User: The only histidine in this target, a DUF2969 domain-containing protein, lies at the end of a helix that joins an edge strand to form the site. What does a nanobody need to bind there?

Target: MSKKLENIDIEVNELKGKNLPTWEVIIPNKKSIGLIEKVEGRYRATTSKTSNVLFANSLESSINDLLSYFTLHEK

Starting nanobody: QLQLVESGGGLVQAGGSMRLSCAASGSDSDDPDGWHRQAPGKQRELVAAIKDDSTAYDDSVKGRFTISRDNTKNTVYLQMNSLKVEDTAVYYCARYWVSNLRISIYWGQGTQVTVSS

Modelled complex:
Amino acid sequence: MSKKLENIDIEVNELKGKNLPTWEVIIPNKKSIGLIEKVEGRYRATTSKTSNVLFANSLESSINDLLSYFTLHEK
Amino acid sequence: QLQLVESGGGLVQAGGSMRLSCAASGSDSDDPDGWHRQAPGKQRELVAAIKDDSTAYDDSVKGRFTISRDNTKNTVYLQMNSLKVEDTAVYYCARYWVSNLRISIYWGQGTQVTVSS
């Protein structure tokens, strides 16, 4: 028995009261892994721990970029 | 079924080199693949990862370790050079994928690397 599957479910919440459309990406226990802002037709993701910036052309791509960054750099 | 088979670990003197291999039975080479390690009394930490044309390394191993992939064999390698005693750990291969707001991680069984001074 050489394998272990681990699953982490993610929440994406839109934040109200922001100057730009903004979403927060959260893992269990309410830990934020980043924010996504819509800026001039693009999506700007900022990682919570390292404040790295990733750009994407859709919200879905931006979420996937944050999750991939988290798995490669912070898991 | 997905299987990760690690090989190449063992005992090596400080300053030496070692190459780890991880053979995966997955069909999609676009998924992230990585190497992690866990030393006694420490948390498992990322060592190196490879996705498409991009690689990432922990600062403690940059310039000494190289991750690479052979897509014809579904195999990821970790070349470790200029090994130090602090590199002693159990090394785990991992395969990642993201779908439906879920991160999935499949862990190998681990291979021991021991660096003696």

Expert: Every structure and binding effect here comes from computation, with nothing measured. Numbering is sequential along each chain, without an antibody scheme. The binder's CDR3 runs beside the target strand, with binder L101, I103, I105 and W107 making backbone hydrogen bonds to target I10, I8, E6 and K4, respectively. Binder L46, A49, Y96 and V98 lean on the helix, L46 reaching that histidine, H73. Each candidate is made from the working design, the best so far, and compared with it.

User: What happens with Y96V, I103W and I105N in CDR3? Y96 touches target T71, I103 sits against target I10, L67, F70 and T71, and I105 meets target E6 and K75.

Expert: Predicted affinity falls sharply, and no reliable pose emerges. Tryptophan may be too bulky for the space between strand and helix, but any of the three mutations could be responsible.

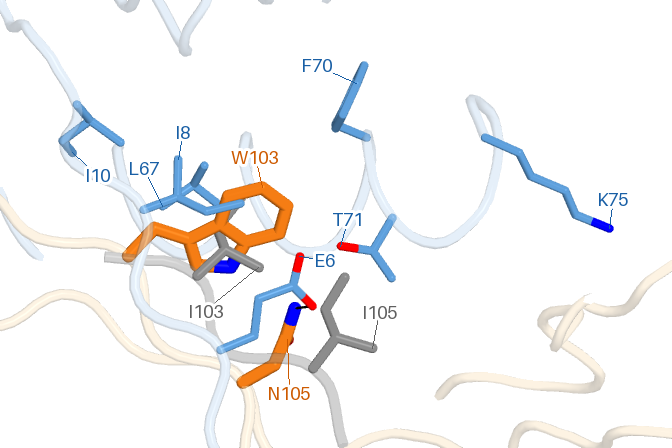
I103W and I105N near target E6, I8, I10 and L67, with old side chains gray, new ones orange and target residues blue. These views use one predicted model apiece and draw its polar contacts as dashes; only those that persist from model to model count as bonds in the text.

User: And I103M alone, replacing that same isoleucine between strand and helix?

Expert: This candidate is a poorer predicted binder, with an uncertain placement. Methionine is also hydrophobic, so the position probably depends on isoleucine's compact, branched shape, which also suits a strand.

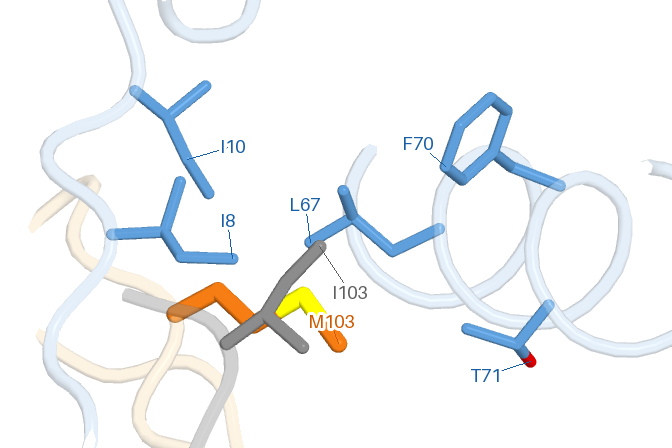
I103M among target I8, I10, L67, F70 and T71.

User: What about D30G, V98F and L101Y? D30 in CDR1 has no lasting contact. In CDR3, V98 touches target L67, and L101 touches target I10 and I63.

Expert: Predicted affinity is essentially unchanged, so the starting sequence remains the working design. G30 stays unengaged, while F98 adds target S68 and Y101 adds target V12. Binder K51 and A56 now reach the helix, but binder W97 loses target L5, and I103 loses target F70 and T71. The gains and losses may cancel.

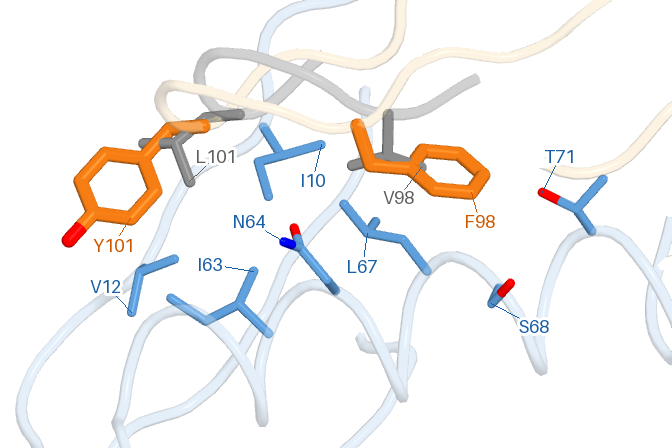
L101Y and V98F beside target I10, V12, I63, L67 and S68.

User: Suppose V98F and L101Y come with S54E, at a CDR2 serine that has no regular partner?

Expert: That is a better predicted binder, and it becomes the working design. E54 lies against target L72 and H73 and hydrogen-bonds to the histidine. F98 covers target N64, L67 and S68, and Y101 touches target I10 and V12. Glutamate's longer reach is the likely advantage, although this candidate also differs from the previous one in keeping D30.

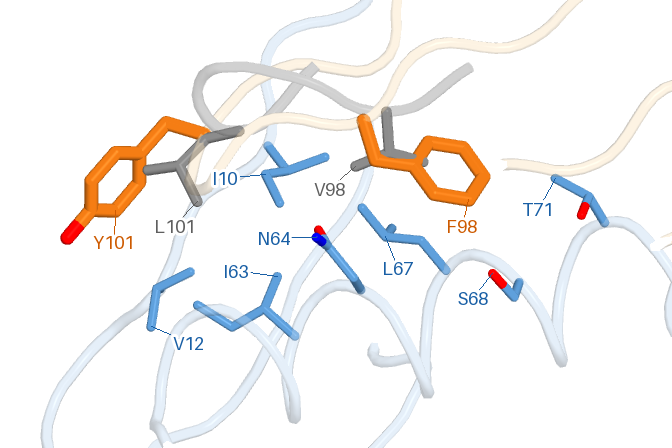
L101Y and V98F with target I10, V12, N64, L67 and S68.

User: How do Y96N and I103D fare? Y96 rests on target T71, and I103 on target I10 and L67.

Expert: Predicted affinity drops steeply, and the complex has no dependable arrangement. Placing a charged aspartate among hydrophobic side chains is probably costly, though losing the tyrosine ring may contribute.

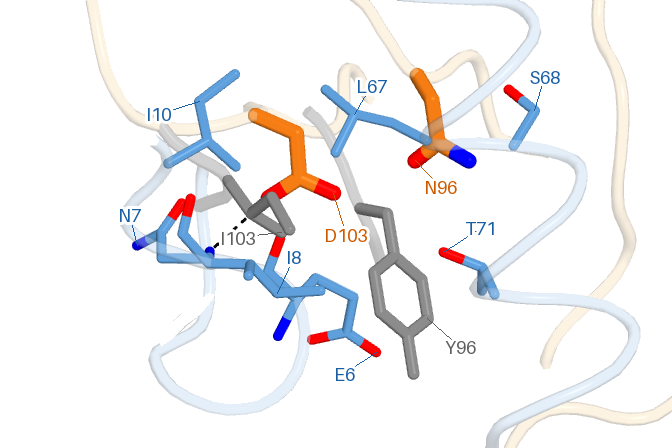
I103D and Y96N near target I8, I10, L67 and T71.

User: What of N100Y, R102N and Y106I in CDR3? N100 grazes target E60, R102 touches target N7 and forms a salt bridge with D9, and Y106 contacts target K3 and L5.

Expert: The candidate is a poorer predicted binder. Its pose is too uncertain to show new contacts. Asparagine cannot keep the salt bridge, which is one possible cause among the three changes.

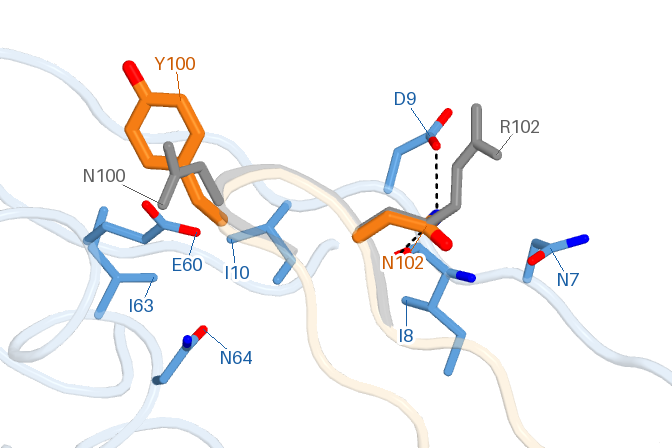
R102N and N100Y near target N7, D9 and E60.

User: And N100L, Y101F and I105T? N100 skims target E60, Y101 lies on target I10 and V12, and I105 lies on target E6.

Expert: Predicted affinity falls. L100 now presses on target E60, and F101 keeps its backbone bond, though its ring touches only V12. T105 also keeps its backbone bond but loses the side-chain contact with target E6. That loss, or a leucine set beside a charged glutamate, could explain the decline.

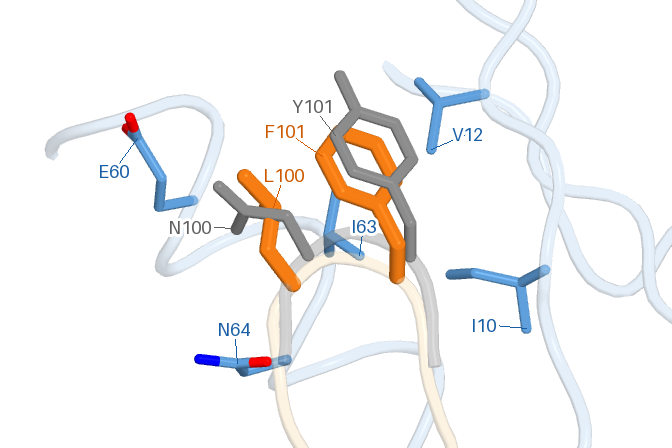
Y101F and N100L beside target I10, V12 and E60.

User: What do E54N and I105W do? E54 holds the hydrogen bond to target H73, and I105 sits against target E6.

Expert: They give a much poorer predicted binder that cannot be placed with confidence. Asparagine may be too short to reach the histidine, and tryptophan may crowd the paired strands. The two effects cannot be separated here.

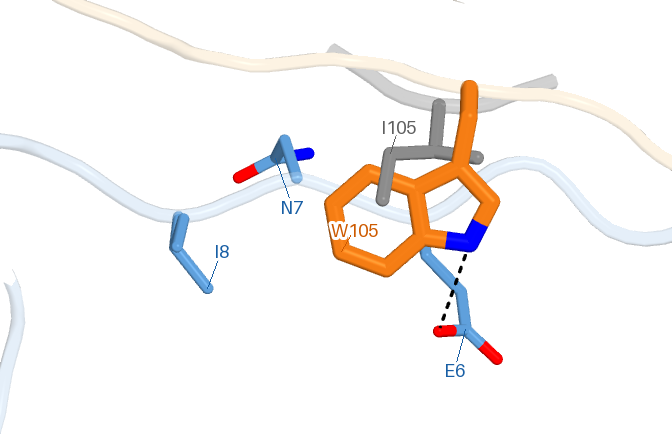
I105W beside target E6, N7 and I8.

User: How about Y101P and I105P? The present residues make backbone bonds to target I10 and E6.

Expert: Predicted affinity falls a long way, with no trustworthy pose. Proline lacks an amide hydrogen and fits poorly into a regular strand, so these mutations probably disrupt the backbone pairing.

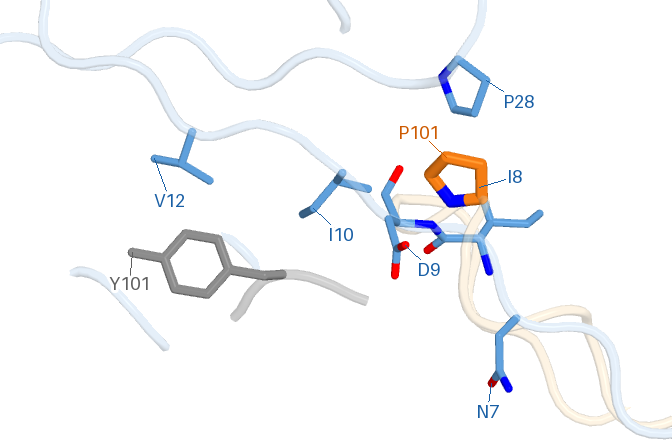
Y101P, laid onto the earlier design's pose, near target I8, D9, I10 and V12.

User: What does A56G do in CDR2, where the alanine touches target L72?

Expert: Predicted affinity rises, and G56 joins the working design. The glycine only brushes L72, so the contacts do not explain the gain. Removing the methyl group or freeing the backbone might let CDR2 settle more comfortably on the helix.

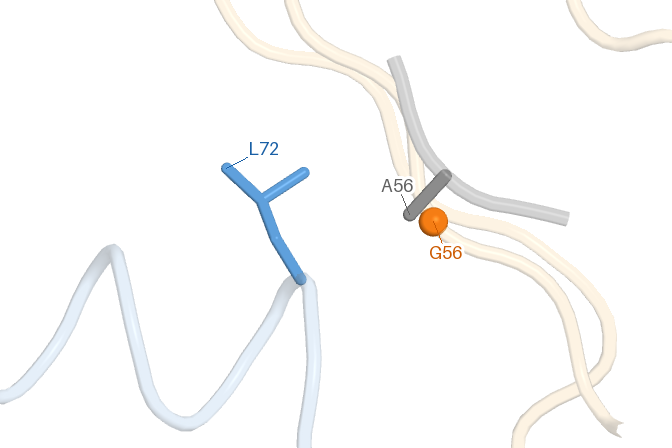
A56G next to target L72.

User: And R102T with I103L? R102 touches target N7 and pairs its charge with D9, while I103 contacts target I10 and L67.

Expert: This is a far poorer predicted binder. T102 still touches N7 but replaces the salt bridge with a hydrogen bond to D9. L103 keeps its backbone bond, yet its side chain shifts to target I8 and T71. Binder P32 loses target S68 and T71, and F98 also loses S68. Both the missing charge and the altered branching are plausible causes.

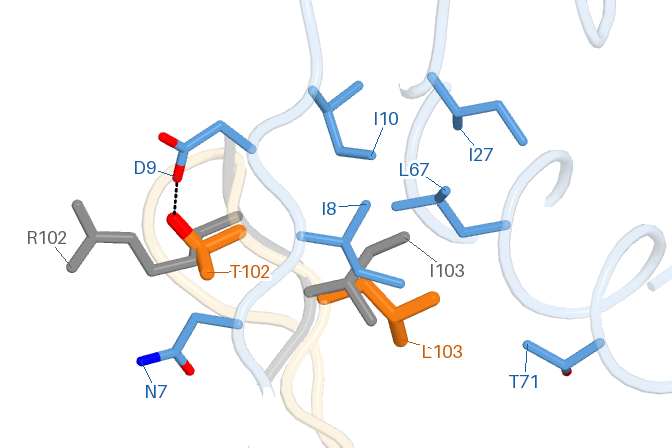
I103L and R102T among target N7, I8, D9, I10, L67 and T71.

User: What about D31L and I50L? D31 in CDR1 makes no consistent contact, and I50 in CDR2 only just reaches target L72.

Expert: Predicted affinity falls heavily. Neither leucine gains a contact, but binder P32 leaves target S68 and T71, while F98 picks up T71. The effect seems indirect, perhaps a change in how the loops are supported.

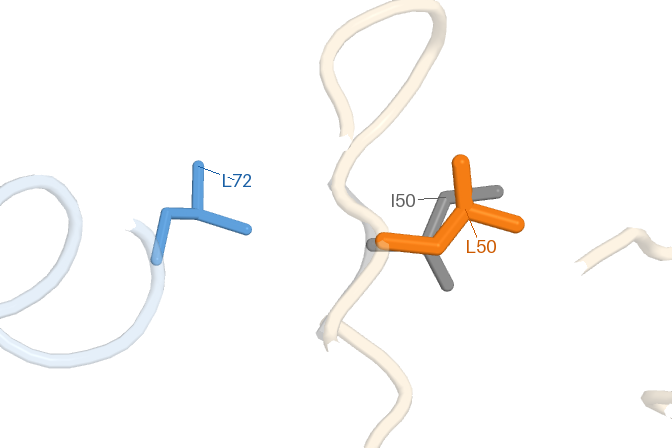
I50L near target L72.

User: What happens with Y101F by itself? The tyrosine now lies against target V12 and I63.

Expert: Predicted affinity holds about level, and the working design keeps Y101. Phenylalanine makes the same contacts and the same backbone bond to target I10, suggesting that the hydroxyl adds little. It also hints that the earlier decline with Y101F comes from N100L or I105T.

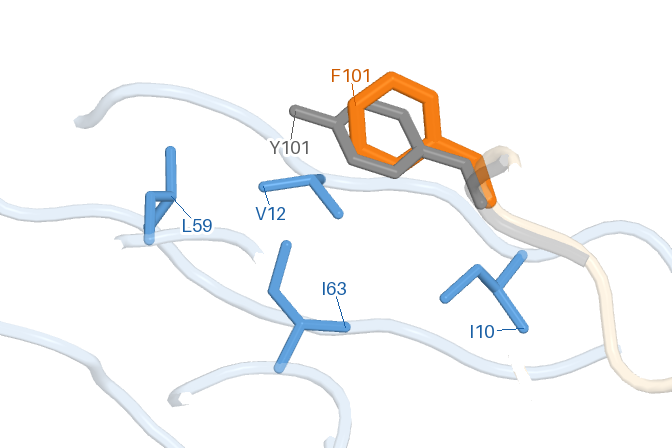
Y101F beside target I10, V12 and I63.

User: And D31E, I50W and F98S? D31 has no stable partner, I50 grazes target L72, and F98 covers target L67 and S68.

Expert: The result is a much poorer predicted binder with no settled pose. Serine would leave the helix less covered, and tryptophan could distort CDR2, but no single mutation can be blamed.

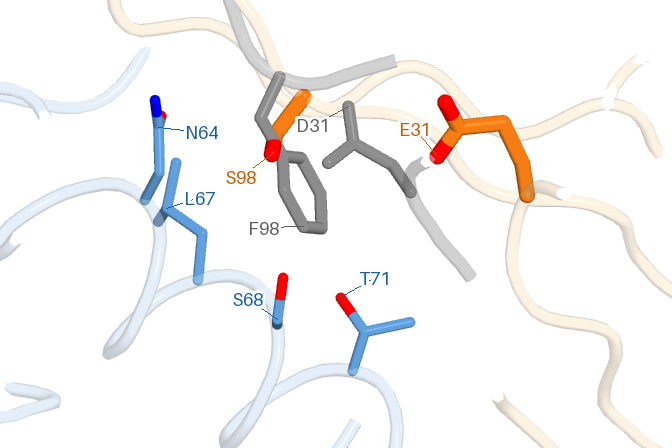
F98S and D31E near target N64, L67, S68 and T71.

User: How does K51N fare? This CDR2 lysine stretches across target S68 and L72.

Expert: Predicted affinity falls. N51 hydrogen-bonds to S68 but no longer rests on L72, and target T71 trades binder P32 for F98. The new bond apparently fails to make up for the surface covered by lysine's long hydrocarbon stem.

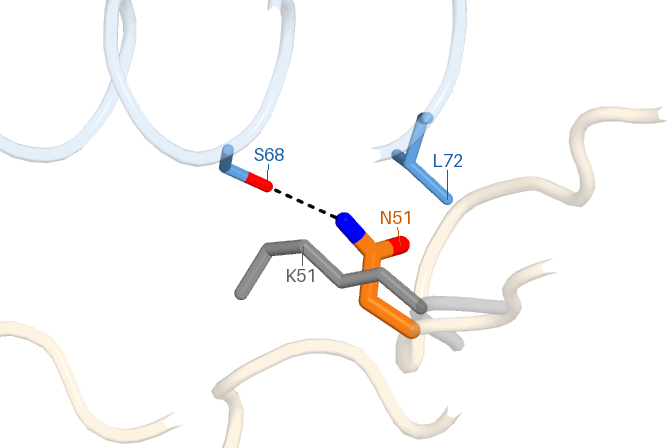
K51N beside target S68 and L72.

User: What about P32V and S104L? P32 in CDR1 touches target S68 and T71, and S104 in CDR3 hydrogen-bonds to target N7.

Expert: This candidate is a better predicted binder, and both mutations enter the working design. V32 contacts target S68 and L72, while L104 lies against N7 without the hydrogen bond. Binder K51 gains a hydrogen bond to S68, F98 gains a backbone hydrogen bond to target N64, and R102 shifts its packing from N7 to D9. A closer fit along the helix may be the reason, though neither mutation is tested alone.

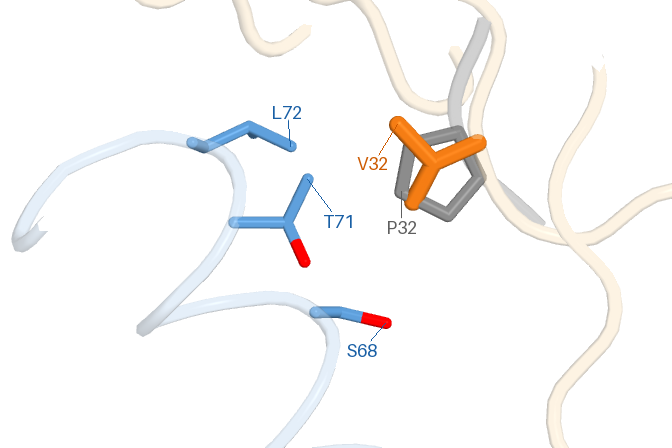
P32V beside target S68, T71 and L72.

User: And D31Y, D52G and G56N? Neither aspartate, in CDR1 and CDR2, holds a steady contact, and G56 lightly touches target L72 and H73.

Expert: Predicted affinity goes down. Y31 and G52 remain unengaged. N56 hydrogen-bonds to the backbone of target L72 and H73, and F98 gains target T71, but E54 loses its hold on H73 and I103 loses its packing against target I8. Asparagine may displace the glutamate, which would fit a preference for little bulk at binder position 56, although the other mutations could also reshape the loops.

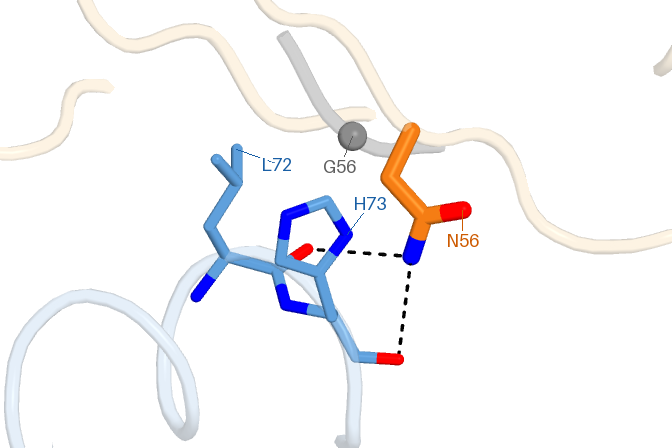
G56N beside target L72 and H73.

User: Which design comes out best overall?

Expert: It is the one carrying P32V, S54E, A56G, V98F, L101Y and S104L, a far better predicted binder than the start, with a confidently modelled interface.

Final nanobody: QLQLVESGGGLVQAGGSMRLSCAASGSDSDDVDGWHRQAPGKQRELVAAIKDDETGYDDSVKGRFTISRDNTKNTVYLQMNSLKVEDTAVYYCARYWFSNYRILIYWGQGTQVTVSS

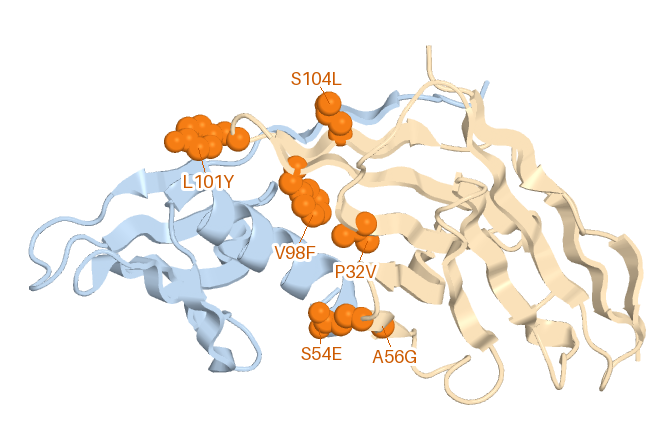
The whole final complex, with the target pale blue, the binder pale orange and side chains that differ from the start as orange spheres.

User: So what does this target want from a binder?

Expert: The predictions favor a strand that pairs with the target's edge through binder positions 101, 103, 105 and 107. Isoleucine is preferred at 103, against target I10 and L67, where even methionine does worse. Tyrosine and phenylalanine serve about equally at 101. The best design also has R102 beside target D9, L104 on target N7 and I105 on target E6, though their support comes from combined mutations.

Along the target helix, the predictions favor a long lysine at binder position 51 and glycine at 56. With less certainty about each contribution, they also favor binder V32 against S68 and L72, F98 over N64, L67 and S68, and E54 reaching H73.

They argue against prolines in the pairing strand, charge or great bulk at 103, and swapping broad packing for a lone hydrogen bond at 51. Binder D31 and I50 are also safest left alone: they hardly meet the target, yet every candidate that changes either is a poorer predicted binder.